The binder covered a stretch of β-strands and adjoining loops on a bacterial AsnC/Lrp transcription regulator ligand binding domain-containing protein, a surface that mixes hydrophobic and charged side chains.

Target sequence: MIGLILLRLEAGKEEAVLAKIKDIKGVNKVQAVFGRWDLVATVEAQDLNALTSLVIKNIRAIDGVSATETLVSTAL

Starting antibody Fv: VH: EVTLKESGPALVKPTQTLTLTCTFSGFSLEDPFRLEGWIRQPPGKALEWLANIIGEIFQVYNPSLKNRLTISKDTSKNQVVLTMTNMDPVDTATYYCARDDSSGTLVWGQGTMVTVSS VL: DIQMTQSPSSLSASVGDRVTITCLASEDIDKRLAWYQQKPGKAPKLLIYAADKLESGVPSRFSGSGSGTDYTLTISSLQPEDFATYYCQQDYTTSLTFGGGTKVEIK

A model of the two together, with the target as the first chain:
């Protein structure tokens, strides 16, 4: 299962959060973006429960993450 | 500068599938996580969001219409395509495509009127 | 999905009037709210983004305010060109849901 995690960050925390997200098991790709989000990350997880747990426990817990949205791939 | 243009049939019969194409010009593909989407407006009624695509494989649908909608993107053609199955006269509307710009706000197409009637 | 409840659905006003339109989100959207103006036969035009930031080229008589779930668009002195329908839209999530609209009509 592949998820897209859209992140909004506190001002000035972008590099610190990026470094921490890159180290999370299951995170494949992290990219800084401009406009609607600050970072986007692709995550591989076993199932939806594992993806949700990773977001809540590992991503949202990072100092400087103010909001997240999780999208799941529906590529058929 | 990015511009968007909707194309598709002006008239569709009930039960048919509608296919709408949004073609982008002046567009850079350097940011593959940009949001593109579709909004419709029945004559004299409110704006209704239909679907978004982020990148090529992450779709979000209006839950009330999810079973009828498919959105896809072909970056080689600079196109986003919406299909909507089982059209009904209540689906008569102006259909707009839209895309995020670099400031995080939406750029809209001019809209295309789709009439559903026998 | 985040539901947007907009009020009133319509109002009648005179040139020079102060007009206030409200938008309620079903959950906290952290000022991720836009206001659009739409005239018949035209695509919506952005007025306000991020709840209170004026889009370039928009007259200063338009202002936005609010936080959390409660947001307001104000027109301080209504002009003839302001008779239109106004929509709020949340952009906190990728679902981009709209309010039901407020039609501002001449009295």
């Amino acid at each position: 299962m592949i998820g897209l995690i859209l992140l909004r960050l506190e001002a000035g925390k972008e590099e610190a959060v990026l470094a921490k997200i890159k180290d999370i098991k299951g995170v494949n790709k992290v990219q800084a973006v401009f406009g609607r989000w600050d970072l986007v990350a692709t995550v591989e997880a076993q199932d939806l429960n594992a993806l949700t747990s990773l977001v809540i426990k590992n991503i949202r817990a990072i100092d400087g993450v103010s909001a997240t949205e999780t999208l799941v791939s529906t590529a058929l | 500068e990015v511009t968007l243009k909707e194309s598709g049939p002006a008239l569709v019969k009930p039960t048919q599938t509608l296919t709408l194409t949004c073609t982008f010009s002046g567009f850079s593909l350097e940011d593959p996580f940009r949001l593109e989407g579709w909004i419709r407006q029945p004559p004299g009624k409110a704006l209704e969001w239909l679907a978004n695509i982020i990148g090529e494989i992450f779709q979000v649908y209006n839950p009330s219409l999810k079973n009828r909608l498919t959105i896809s993107k072909d970056t080689s053609k600079n196109q986003v395509v919406l299909t909507m199955t089982n059209m009904d006269p209540v689906d008569t509307a102006t259909y707009y495509c839209a895309r995020d710009d670099s400031s995080g706000t939406l750029v809209w197409g001019q809209g295309t009127m789709v009439t559903v009637s026998s | 999905d985040i539901q947007m409840t907009q009020s009133p659905s319509s109002l009648s006003a005179s040139v020079g009037d102060r007009v206030t339109i409200t938008c309620l989100a079903s959950e906290d959207i952290d000022k991720r709210l836009a206001w659009y103006q739409q005239k018949p036969g035209k695509a919506p035009k952005l007025l306000i983004y991020a709840a209170d930031k004026l889009e370039s080229g928009v007259p200063s008589r338009f202002s936005g305010s609010g936080s959390g779930t409660d947001y307001t668009l104000t027109i301080s002195s209504l002009q003839p060109e302001d008779f239109a329908t106004y929509y709020c839209q949340q952009d906190y999530t990728t679902s981009l849901t709209f309010g039901g609209g407020t039609k501002v009509e001449i009295k």

All structures and outcomes here were computed, with none confirmed by experiment. HC and LC mark the binder's heavy and light chains, each numbered sequentially.

At the start, HC Phe33 and the CDR-H2 loop lay over the strands around target Leu4 and Leu71. HC Asp100 and LC Asp91 formed salt bridges with target Arg36 in a loop, while CDR-L3 also reached target Arg8 and Glu69.

## Step 1: LC 92 and 93

The takeaway for LC Tyr92Leu + Thr93Glu was that predicted binding held steady, so the starting design remained the reference. In CDR-L3, Tyr92 had rested against target Ala67 and made a backbone hydrogen bond to target Arg8, whereas leucine simply leaned on that arginine. LC Glu93 met target Glu69 more fully than threonine had. Losses and gains may have cancelled.

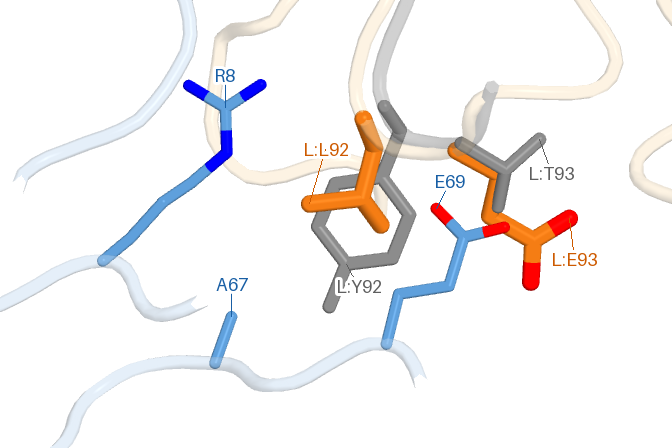
LC Tyr92Leu + Thr93Glu, with old side chains gray, new ones orange, and target Arg8, Ala67 and Glu69 blue. The close-ups each come from a single predicted structure, whose polar contacts are dashed; a bond that most other predictions lack is treated as absent in the text.

## Step 2: LC 92 and 94

LC Tyr92Asn + Thr94Tyr was predicted to weaken binding greatly. LC Thr94 had fitted against target Trp37 and Glu69, hydrogen bonding to the glutamate. A tyrosine may be too large there, but the variant could not be placed reliably, and either change could have been responsible.

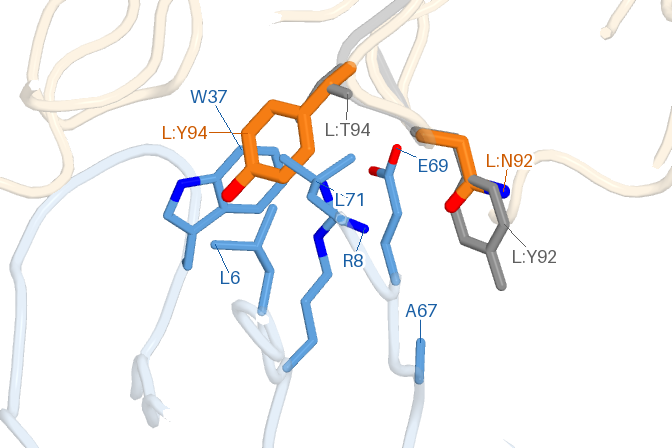
LC Tyr92Asn + Thr94Tyr laid onto the reference pose, near target Arg8, Trp37, Ala67 and Glu69.

## Step 3: HC 106 and LC 32

Modelled binding for HC Leu106Glu + LC Arg32Asn seemed far weaker than for the reference. HC Leu106 in CDR-H3 had only grazed target Arg36, and LC Arg32 in CDR-L1 had lain against target Arg8 despite their like charges. Removing that repulsion might have been expected to help, and with no dependable pose the loss went unexplained.

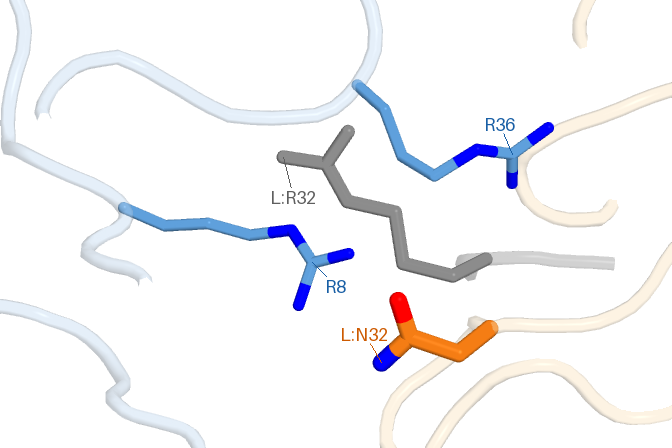
LC Arg32Asn laid onto the reference pose, with target Arg8 and Arg36.

## Step 4: HC 57 and 58

For HC Ile57Tyr + Phe58Ile, predicted binding deteriorated sharply. In CDR-H2, Ile57 had touched target Ser73, while Phe58 had spread across target Gly3, Leu4, Leu71, Val72 and Ser73. Losing that broad ring was a plausible cause, although the new arrangement was uncertain and the tyrosine may have contributed.

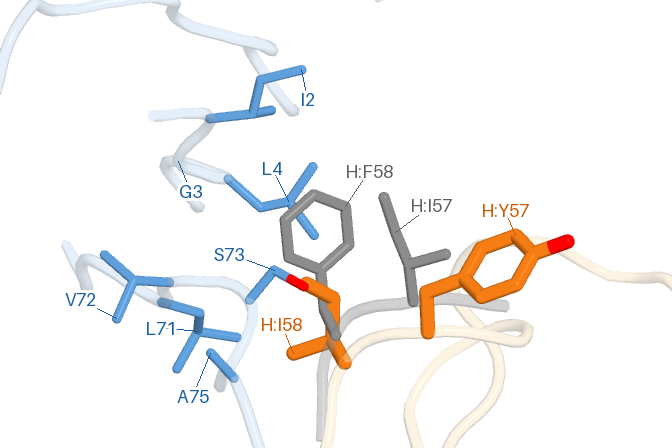
HC Ile57Tyr + Phe58Ile beside target Gly3, Leu4, Leu71, Val72 and Ser73.

## Step 5: HC 57 and LC 92

In the computational screen, HC Ile57Thr + LC Tyr92Arg was predicted to weaken binding. The old residues had contacted target Ser73 and target Arg8 and Ala67, respectively. Another positive charge near target Arg8 could have been unfavorable, but no trustworthy pose emerged to support this.

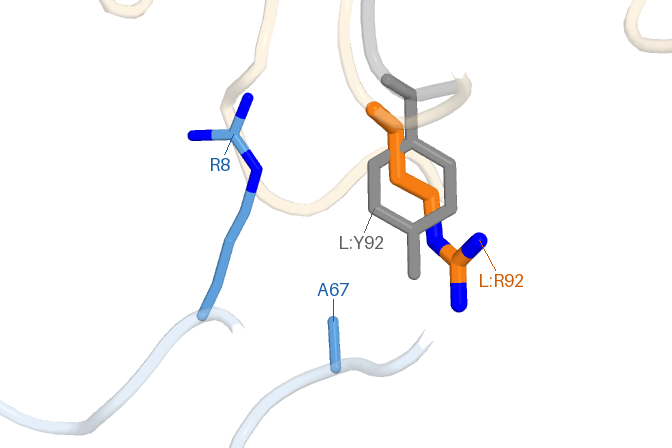
LC Tyr92Arg with target Arg8 and Ala67.

## Step 6: LC 32 and 94

Computed binding for LC Arg32Glu + Thr94Tyr fell far below the reference. Glutamate could in principle have paired with target Arg8, but the variant's position was unresolved. Both designs carrying LC Tyr94 had now fared badly, which suggested, without isolating it, a cost to replacing the threonine beside target Glu69.

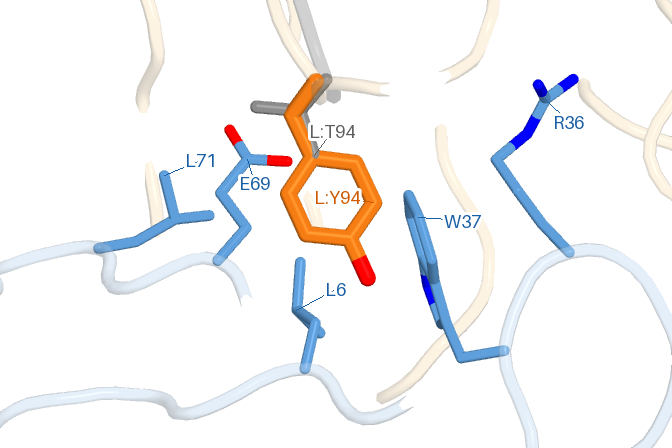
LC Thr94Tyr laid onto the reference pose, near target Leu6, Trp37, Glu69 and Leu71.

## Step 7: HC 33 and 57

The takeaway for HC Phe33Tyr + Ile57Asp was that predicted binding improved, and this became the reference. In CDR-H1, tyrosine kept the ring's contacts with target Leu4, Gln31 and Val40 while adding a hydroxyl. HC Asp57 gave up the packing against target Ser73 and only skimmed target Val72 through Ala75. A polar residue may have suited that edge, but the contacts did not explain the gain or assign it to either change.

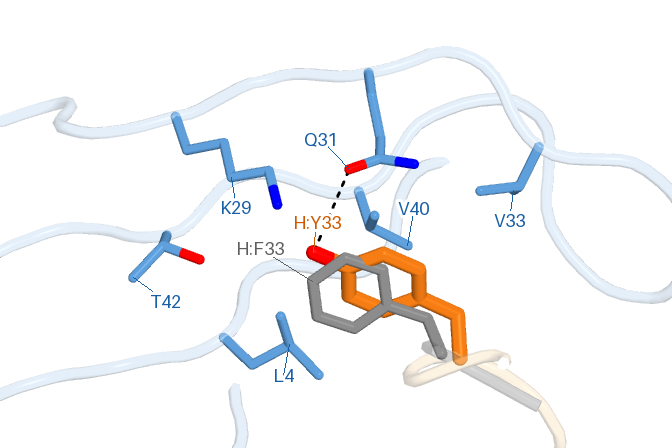
HC Phe33Tyr among target Leu4, Gln31, Val33 and Val40.

## Step 8: LC 91

LC Asp91Trp was predicted to weaken binding. The CDR-L3 aspartate had held target Arg36 through a salt bridge and a backbone hydrogen bond. Tryptophan replaced these with packing and kept the backbone bond to target Arg8, against which LC Tyr92 now settled. The added contact apparently did not repay the lost charge pairing.

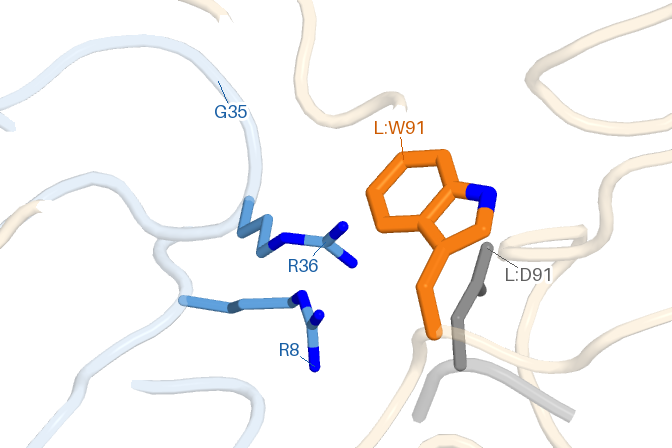
LC Asp91Trp with target Arg8, Gly35 and Arg36.

## Step 9: HC 35 and LC 92

Modelled binding for HC Leu35Val + LC Tyr92Arg seemed much weaker than for the reference. HC Leu35 in CDR-H1 had only brushed target Arg36, and LC Tyr92 had engaged target Arg8 and Ala67. As in step 5, repulsion from target Arg8 was possible, but the pose was unreliable and the shorter valine could also have mattered.

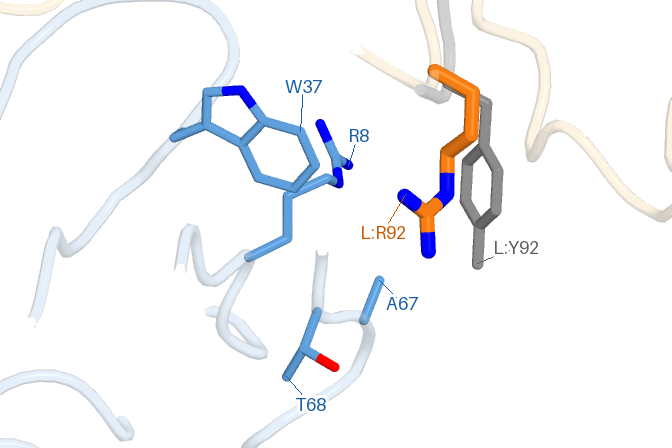
LC Tyr92Arg near target Arg8, Trp37, Ala67 and Thr68.

## Step 10: HC 102

With HC Ser102Asp, predicted binding improved, and the change joined the reference. Both serine and aspartate made only glancing contact from CDR-H3 to target Phe34 and Gly35, so the contacts offered no explanation. Extra negative charge near the loop bearing target Arg36 may have helped at longer range.

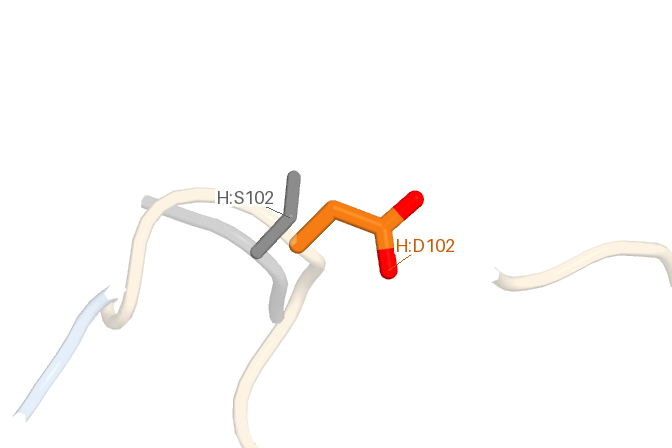
HC Ser102Asp, with no target residue close enough to be drawn.

## Step 11: LC 91

On the updated reference, LC Asp91Trp was again predicted to weaken binding. Here the aspartate had scarcely reached the target, whereas tryptophan lay against target Arg36 and made a backbone hydrogen bond to target Arg8. However, HC Leu29 lost contact with target Phe34, and HC Ile54 with target Leu71. The larger ring may have gained locally at the heavy chain's expense.

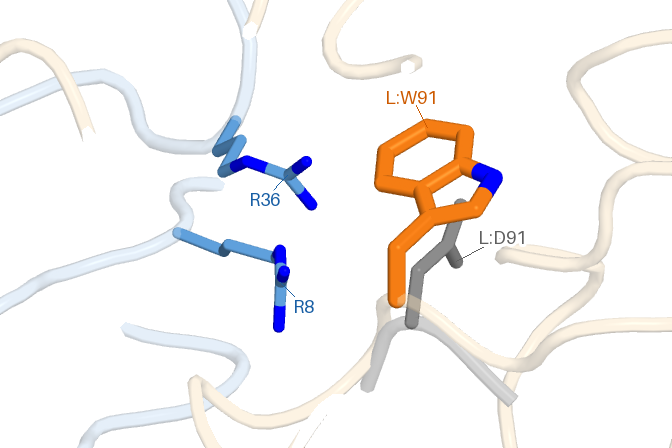
LC Asp91Trp beside target Arg8 and Arg36.

## Step 12: HC 106

Computed binding strength for HC Leu106Gly was lower than for the reference. Leucine's slight contact with target Arg36 vanished, as did the HC Gly104 backbone bond to that arginine and the HC Leu29 contact with target Phe34. New contacts, including a hydrogen bond from HC Thr105 to target Arg36, did not compensate. Leucine perhaps supported a CDR-H3 shape that flexible glycine could not hold.

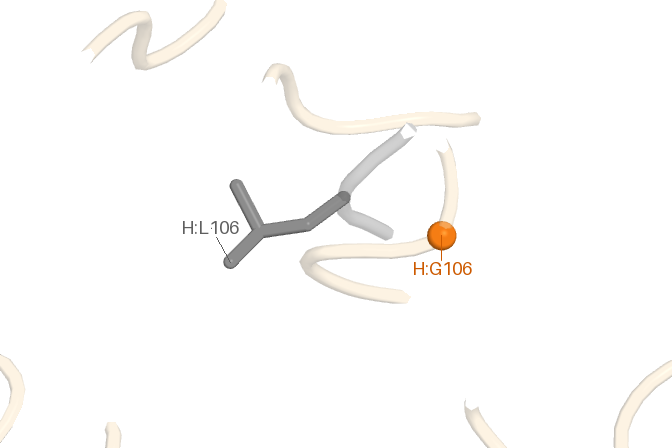
HC Leu106Gly, with the old binder laid onto the new pose and no target residue near enough to draw.

## Step 13: LC 91 and 96

The takeaway for LC Asp91Trp + Leu96Asp was that predicted binding improved, and both changes entered the reference. LC Trp91 again lay against target Arg36, while LC Asp96 formed a salt bridge to it where leucine had hardly touched. LC Thr93 added a backbone bond to the same arginine. HC Ile54 and Asp102 gained packing, though HC Leu29 and Asp100 lost some.

Tryptophan alone had hurt this same reference, so LC Asp96 made the difference, probably by supplying a well-placed counter-charge. It was never tried without the tryptophan.

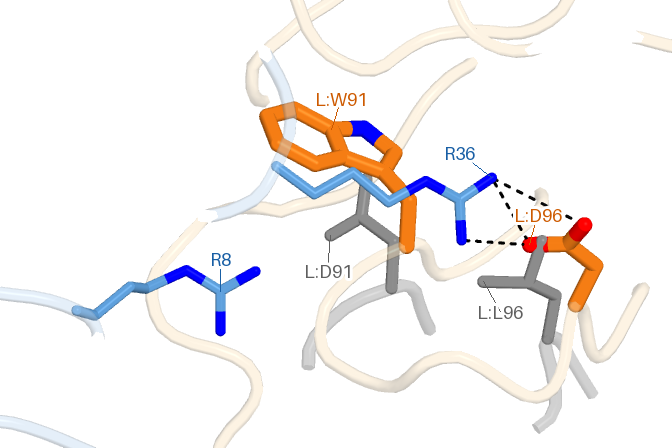
LC Asp91Trp + Leu96Asp with target Arg8 and Arg36.

## Step 14: HC 33 and 104

In the screen, HC Tyr33Ile + Gly104Trp was predicted to weaken binding severely. Tyrosine had covered target Leu4, Gln31, Val33 and Val40, a patch that isoleucine hardly reached. HC Trp104 pressed against target Gly35 and Arg36 but lacked glycine's backbone hydrogen bond, and HC Asp102 came away from target Phe34. Lost aromatic coverage, crowding of CDR-H3, or both could have been the cause.

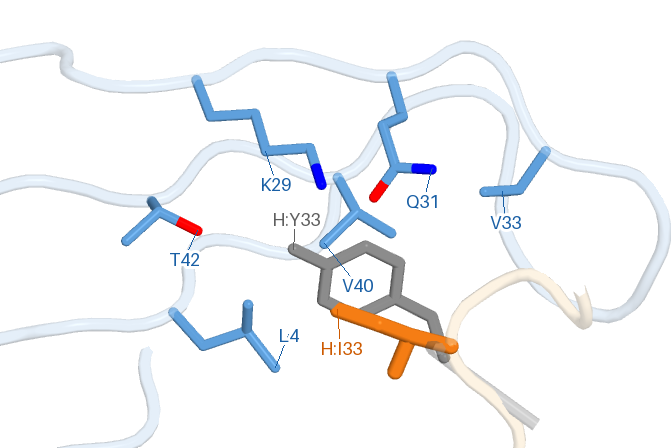
HC Tyr33Ile among target Leu4, Gln31, Val33 and Val40.

## Step 15: LC 91 and 94

Modelled binding for LC Trp91Asp + Thr94Lys seemed far weaker than for the reference. LC Asp91 kept the contacts with target Arg8 and Arg36. Lysine traded threonine's side-chain hydrogen bond to target Glu69 for a salt bridge and reached target Leu71, which HC Val60 no longer touched. The long side chain may have intruded on the hydrophobic patch, though losing the tryptophan could also have counted.

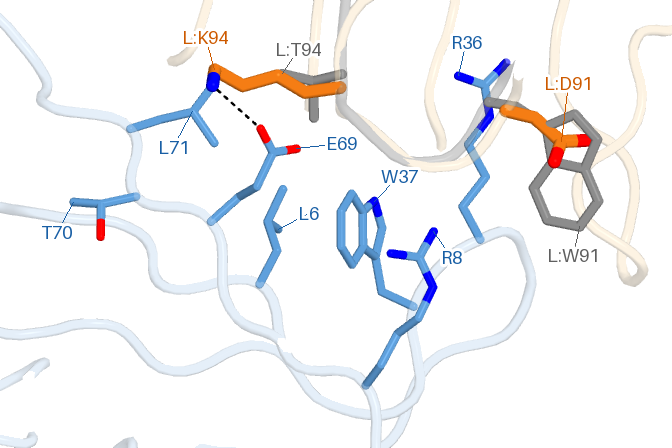
LC Trp91Asp + Thr94Lys near target Arg8, Arg36, Glu69 and Leu71.

## The resulting design

The best design came from step 13 and carried HC Phe33Tyr + Ile57Asp + Ser102Asp with LC Asp91Trp + Leu96Asp. It was predicted to bind far better than the start, with moderate confidence in the modelled interface.

Final sequence: VH: EVTLKESGPALVKPTQTLTLTCTFSGFSLEDPYRLEGWIRQPPGKALEWLANIIGEDFQVYNPSLKNRLTISKDTSKNQVVLTMTNMDPVDTATYYCARDDDSGTLVWGQGTMVTVSS VL: DIQMTQSPSSLSASVGDRVTITCLASEDIDKRLAWYQQKPGKAPKLLIYAADKLESGVPSRFSGSGSGTDYTLTISSLQPEDFATYYCQQWYTTSDTFGGGTKVEIK

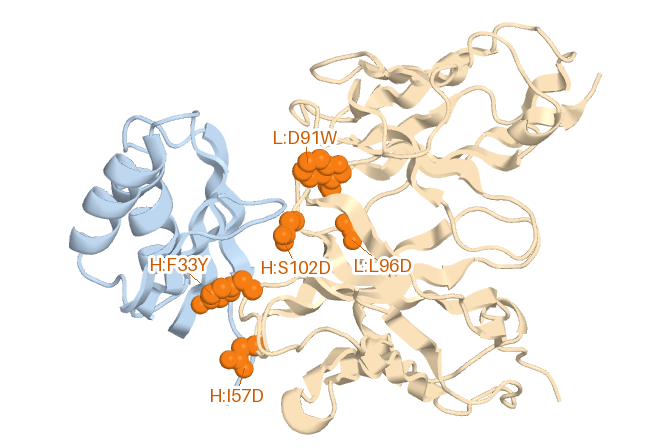
The whole final complex, with the target pale blue, the binder pale orange and side chains that differ from the start as orange spheres.

## What this target wanted

On the strands around target Leu4 and Leu71, the predictions favored aromatic rings at HC 33 and 58, flanked by hydrophobic HC Ile54 and Val60. Around target Arg36 and its loop, they favored aspartates at LC 96 and HC 102, with HC Gly104 providing a backbone bond and HC Leu106 retained. Tryptophan at LC 91 was favored only alongside LC Asp96. Beside target Glu69, the best designs kept a small hydrogen-bonding threonine at LC 94.

The predictions argued against glycine at HC 106. They also disfavored tyrosine or lysine at LC 94, arginine at LC 92, isoleucine at HC 33 or 58, and tryptophan at HC 104, although each of these was seen only in a paired change. A new contact or salt bridge did not by itself ensure better predicted binding, and had to be weighed against what shifted elsewhere.